# Side-chain swaps in a minibinder for a CheX-like protein

The binder covered a mostly helical face of a CheX-like chemotaxis phosphatase domain protein from Bacillaceae, along with a neighboring strand and loops. This surface mixed methionines, aromatic rings and prolines with scattered charges. The starting minibinder, 93 residues long, met it with both strands and helices.

Target sequence: MSSQLVTHLLNSTTTAIKSVVPFEVQMEKPTLFRDKDIKTELGVVIGITGDIKGTMYLMTKKHTSSSIAEKMYGVSVEGDMLTSFQGEFGNMISGNISRIIYSEDVEIDITPPTVVEGKVTTNGHKVALKLSASILDIGEMDVILTIH

Starting binder: KKMVELDFDIDPKDKEAVLKARKKIREAREKYSKVFVNLSFKGRSMPVYVSSLTDEELDEHLIDALVLVGLRVYGNPAELRQALRSGPFSLSQ

The two are predicted to dock like this:
Amino acid sequence: MSSQLVTHLLNSTTTAIKSVVPFEVQMEKPTLFRDKDIKTELGVVIGITGDIKGTMYLMTKKHTSSSIAEKMYGVSVEGDMLTSFQGEFGNMISGNISRIIYSEDVEIDITPPTVVEGKVTTNGHKVALKLSASILDIGEMDVILTIH
Amino acid sequence: KKMVELDFDIDPKDKEAVLKARKKIREAREKYSKVFVNLSFKGRSMPVYVSSLTDEELDEHLIDALVLVGLRVYGNPAELRQALRSGPFSLSQ
């Protein structure tokens, strides 16, 4: 995996998060993710195929996810609807990554989102990168990108 | 092949409009490598990426998206979801 491809993926992910999330978002610089376990109250797992092979893990707290959903749709989103929203939220972000990175002549595709709660174990990757988004007055959201 | 963006302004309870959108989305997936859909209703929008889905996965994504954009107007997500499943997304498709 070239450093240019990794940079395109990180920049596209940052841009996608800022374009989808309906609040002011501050992104921290990417860091290496060294843990094998990802722990989340409400998360999404989405596969990446094509010119980059990997996985996106979107990690949120239920409060953060529900606040985003309420801003987008104008009503409270809870329970099974919040689970459904979280899957579509992951699809919005990863789909936008695919759209944005295409302008850099990088072609990827995404798999259907899988909503998860609790602990997910990562494996089989060469590198894992963490992007942390601070959503003003709402909470934090972390994205783990594993690259195989 | 190329990417396409499709925009639909649809009342989730308008069975014919939903069926037409579903058909157009499925047809676009046959022609384009990347298909981006924006479903709108009463000022709320739901972008959906639909290219890598089976027909069943597509239908579930569309139902979820339609319930979300209709939520403020209709208020009962379980009822709206059931109406979509028994109507435009029925198993007799």

All structures were computed, and each swap's effect was inferred from the modelled interface rather than measured. Each mutant was built on, and compared with, the parent sequence, meaning the best design up to that point.

## M3I+S45P+P47Q

On the binder's strands, M3 lay against target R99 and Y102, S45 grazed target Y73, and P47 rested on target M92. The mutant showed a gain in predicted affinity and became the parent sequence.

I3 and P45 kept their predecessors' contacts, while Q47 stayed on M92 and added a hydrogen bond to target N96. That bond may have helped, since glutamine offers an amide that proline lacks, but no swap was tested alone.

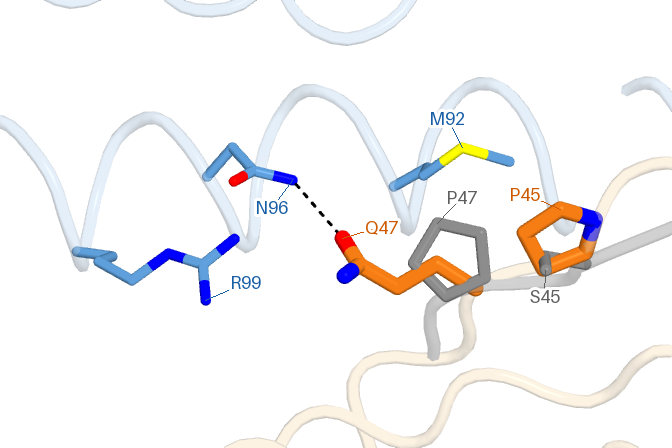
P47Q and S45P near target M92, N96 and R99, with old side chains gray, new ones orange and target residues blue. These views use one predicted model apiece and draw its polar contacts as dashes; some don't hold up in repeat predictions, and the text doesn't count them.

## F36W+R81N

Binder F36, on the second strand, covered target G95 and R99, while binder R81 only brushed target M81 and S84. This mutant was predicted to be a much weaker binder than the parent sequence.

W36 hydrogen-bonded to the G95 backbone and reached target S98, but N81 found no lasting partner. Binder I3 and K34 both lost packing, so the larger ring may have disturbed its neighbors.

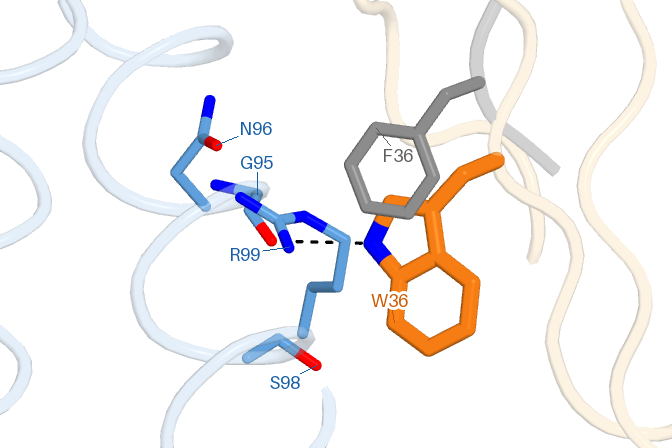
F36W beside target G95, N96, S98 and R99.

## K34L+F36Y+L68I

Binder K34 touched target S98 and hydrogen-bonded to the target I108 backbone. F36 covered target G95 and R99, and helical L68 sat on target M81 and F85. Modelled binding was judged far worse.

L34 had no side-chain donor for that bond, Y36 bonded to the R99 backbone but left G95, and I68 traded M81 for target Y73 and E88. As with tryptophan, a new hydrogen bond at position 36 came with an overall loss, perhaps because plain phenylalanine fitted better over the glycine.

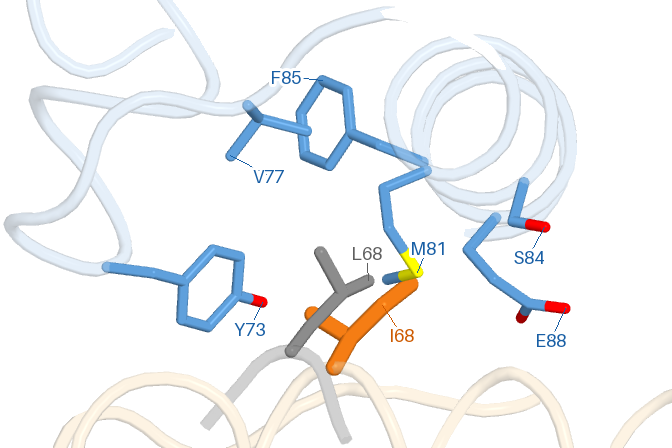
L68I among target Y73, M81, F85 and E88.

## I3L+F41Y+S52T

Binder I3 leaned on target R99 and Y102, F41 had no lasting target contact, and loop residue S52 hydrogen-bonded to the target I110 backbone. The predicted effect on binding was strongly unfavorable.

L3 largely withdrew, and Y41 stayed off the interface. T52 kept the bond and added packing against target D109 and I110. These modest changes did not readily explain so large a loss.

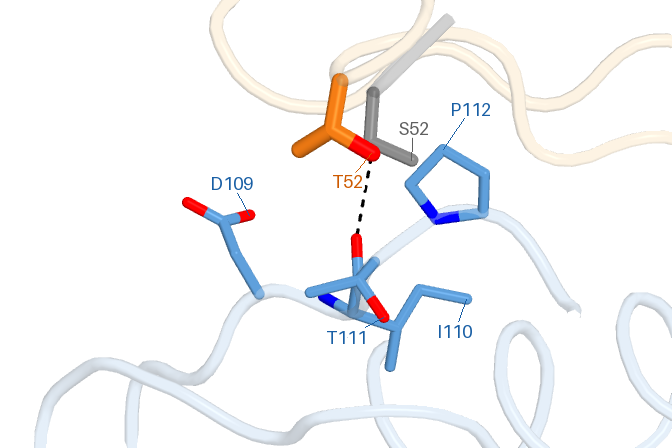
S52T beside target D109, I110, T111 and P112.

## Y49Q+H61S+R81L

Binder Y49, on the third strand, lay over target G95 and I110, hydrogen-bonded to target D109, and used its backbone to bond to target N91. Helical H61 touched target E88 and P113, bonding to the former, and R81 skimmed target M81 and S84. Predicted affinity fell sharply.

The model could not place the binder reliably. Removing two interface rings at once plausibly cost too much packing.

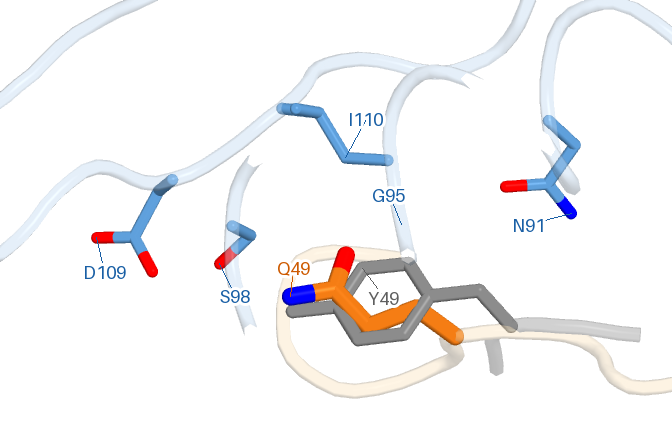
Y49Q with target N91, G95, D109 and I110.

## K2L+R44G+Y49E

Binder K2 grazed target Y102, R44 rested on target M72, and Y49 spanned target N91, G95, D109 and I110. Against the parent sequence, this was a far weaker binder in the prediction.

L2 and G44 made only glancing contact, and E49 retained only G95. Glutamate lacked the ring's broad face and may have been repelled by D109.

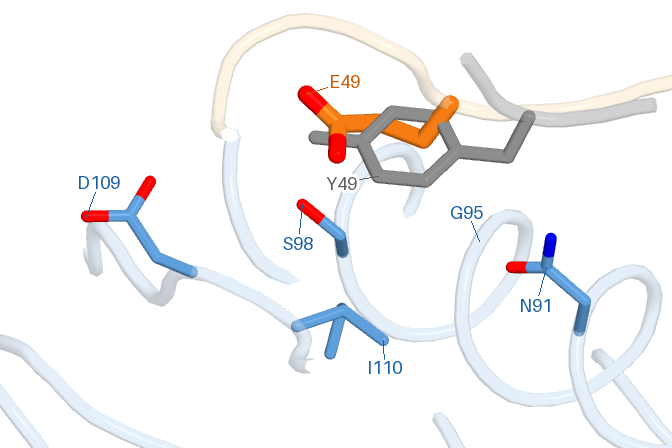
Y49E with target N91, G95, D109 and I110.

## K2R+E5A

Binder K2 made slight contact with target Y102, and E5, on the first strand, formed a salt bridge with target R99. The mutant's computed binding was rated far worse.

Neither R2 nor A5 held on to the target. Because K2 had touched so little, the missing salt bridge seemed the likelier cause.

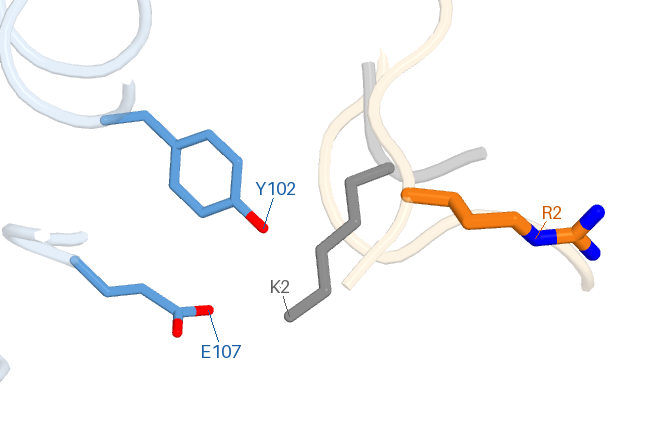
K2R near target Y102 and E107.

## D55N+D64N

Both positions lay in the binder's second helix. D55 had no persistent target contact, while D64 touched target S84 and sat close to the like-charged target E88. The predicted effect was favorable, and both swaps entered the parent sequence.

N55 stayed off the target, whereas N64 packed against E88 and hydrogen-bonded to it. Replacing a repelling carboxylate with an amide of similar size probably helped, though an indirect effect of N55 remained possible.

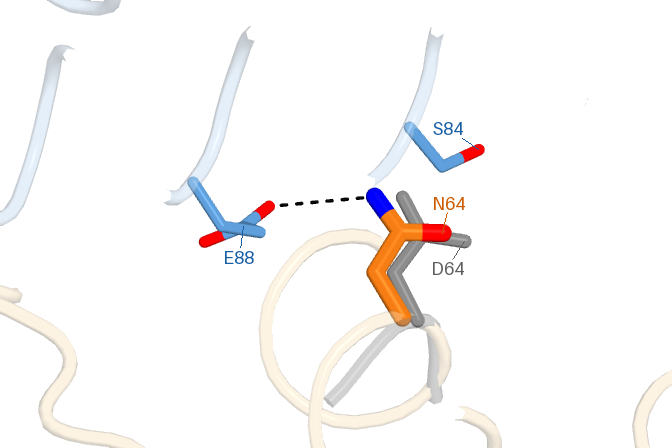
D64N beside target S84 and E88.

## Q47L+H61F

Binder Q47 rested on target M92 and hydrogen-bonded to target N96, while H61 lay against target E88 and P113. The result was a large loss of predicted affinity.

L47 touched N96 without bonding and left M92. F61 added contact with target N91, but binder N64 lost its bond to E88. Nonpolar side chains seemed poorly matched to these polar partners.

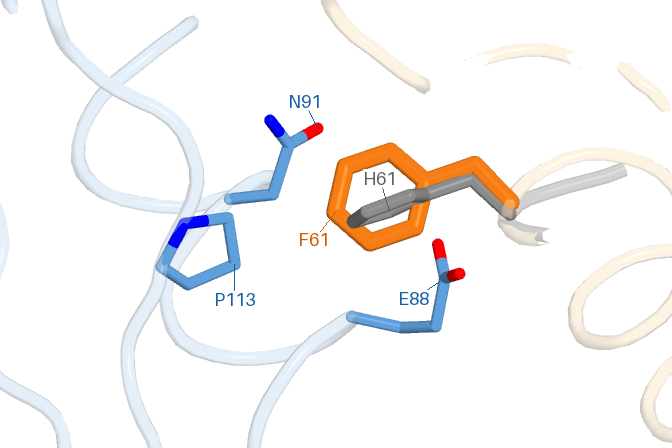
H61F with target E88, N91 and P113.

## E5S+F36R+L68H

Binder E5 paired with target R99, F36 covered target G95 and R99, and L68 nestled among target Y73, M81 and F85. The mutant was expected to bind far more weakly than the parent sequence.

No dependable binding arrangement emerged. Plausible causes included the removed salt bridge, a positive charge beside R99, and a polar ring in a hydrophobic patch.

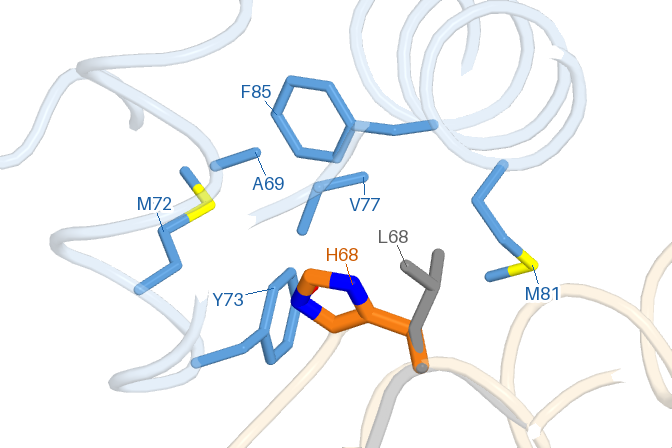
L68H, overlaid on the earlier design's pose, among target Y73, V77, M81 and F85.

## Y49S+H61N+N64P

Binder Y49 bridged target N91, G95, D109 and I110, H61 touched target E88 and P113, and N64 hydrogen-bonded to E88. Predicted binding was judged much worse.

The binder's placement was again uncertain. Serine and asparagine offered less surface than the rings they replaced, and proline may have distorted the helix.

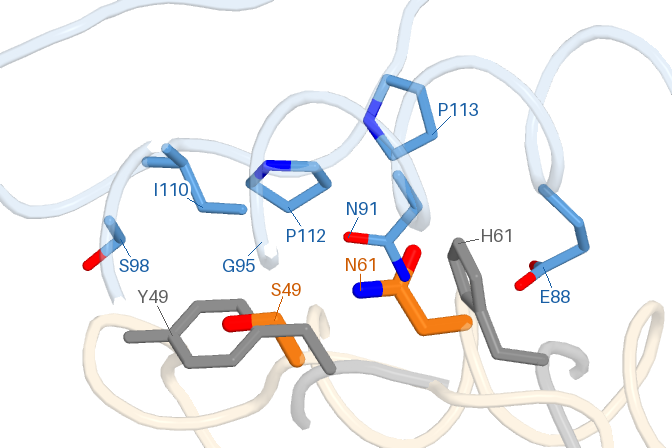
Y49S and H61N near target E88, N91, G95, I110 and P113.

## R72N+R81E

Binder R72, in the second helix, lay on target V75, and R81, in the third, now hydrogen-bonded to target S84. The modelled effect on binding was unfavorable.

N72 kept V75 and bonded to the target G74 backbone, but E81 lost touch with the target. The shorter, oppositely charged glutamate may have cost more than the new bond supplied.

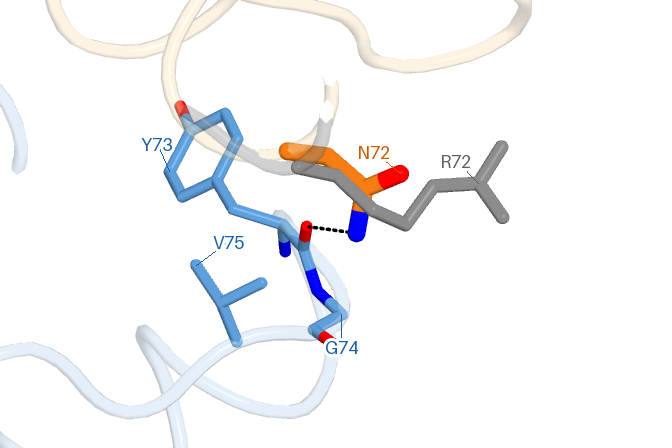
R72N beside target Y73, G74 and V75.

## E5Q+L53Y+H61F

Binder E5 formed its salt bridge with target R99, loop residue L53 sat on target P112, and H61 met target E88 and P113. Predicted affinity dropped steeply.

Y53 kept P112, reached P113 and hydrogen-bonded to target N91, but F61 retained only E88 and Q5 disengaged. Glutamine's failure to hold R99 suggested that position 5 needed charge as well as length.

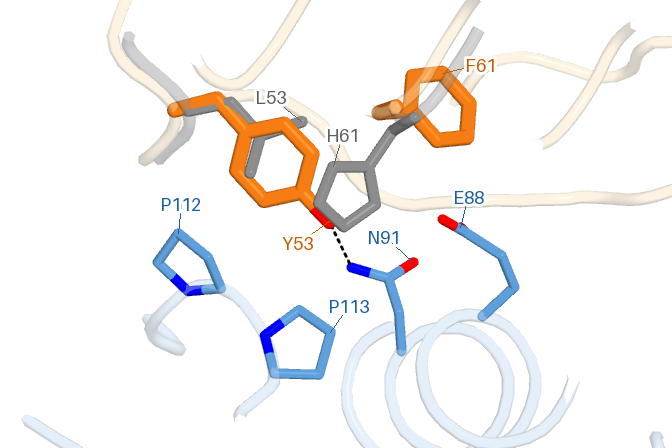
L53Y and H61F with target E88, N91, P112 and P113.

## K1M+S52G

The backbone of binder K1 hydrogen-bonded to target Y102, and S52 bonded to the target I110 backbone. This mutant was modelled as a weaker binder than the parent sequence.

M1 lay against target Y102 and E107, while G52 lost contact and binder Y49 lost its bond to target D109. Glycine may have loosened the loop beside the target's strand.

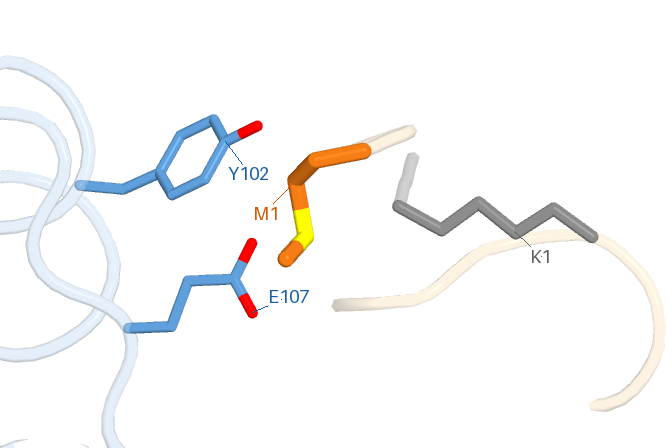
K1M beside target Y102 and E107.

## R44Y+L53F+H61R

Binder R44 rested on target M72, L53 on target P112, and H61 on target E88 and P113. Computed binding was judged better, and the mutant became the parent sequence.

Y44 settled against target Y73, F53 covered target T111 and P112, and R61 kept both contacts while forming a salt bridge with E88. Binder S52 switched its bond from target I110 to D109. Charge pairing and aromatic packing may both have contributed.

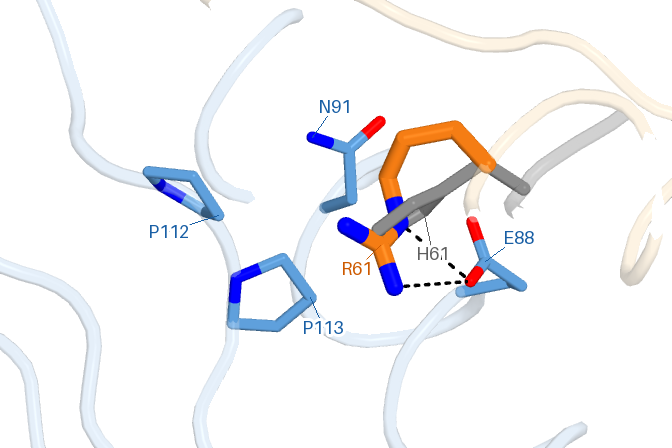
H61R with target E88, N91, P112 and P113.

## What the predictions favored

The best design carried M3I+R44Y+S45P+P47Q+L53F+D55N+H61R+D64N. It had a confidently modelled interface and was predicted to bind far better than the start.

Final binder: KKIVELDFDIDPKDKEAVLKARKKIREAREKYSKVFVNLSFKGYPMQVYVSSFTNEELDERLINALVLVGLRVYGNPAELRQALRSGPFSLSQ

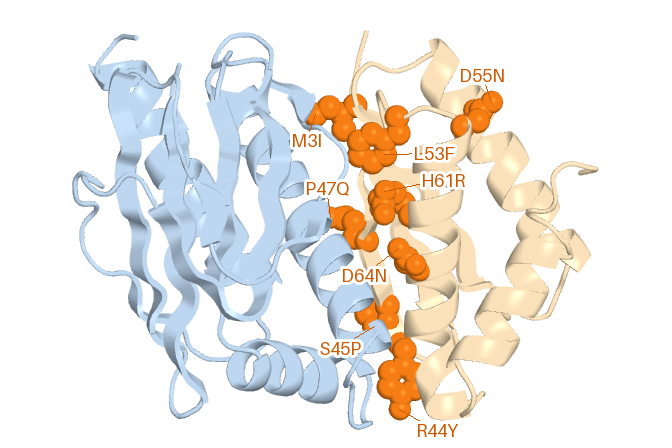
The final complex, with the target pale blue, the binder pale orange and side chains that differ from the start as orange spheres.

Because swaps came in groups, the preferences at single positions remained inferences. The predictions favored opposite charges for the target's charged residues: binder E5 for target R99, and binder R61 for target E88, with a neutral amide at binder position 64. They favored binder rings F36 and Y49 over target G95, Y44 against target Y73, and F53 on target P112. Binder L68, flanked by V67 and L71, suited the hydrophobic patch of target Y73, V75, M81 and F85, as binder M46 suited target M92. Binder K34, Q47, S52 and R81 supplied hydrogen bonds to target I108, N96, D109 and S84, respectively.

The predictions argued against neutralizing binder E5, replacing F36 or Y49, putting phenylalanine or a small side chain at position 61, or placing an acid near target E88 or D109. An added hydrogen bond was often not enough when established contacts were lost.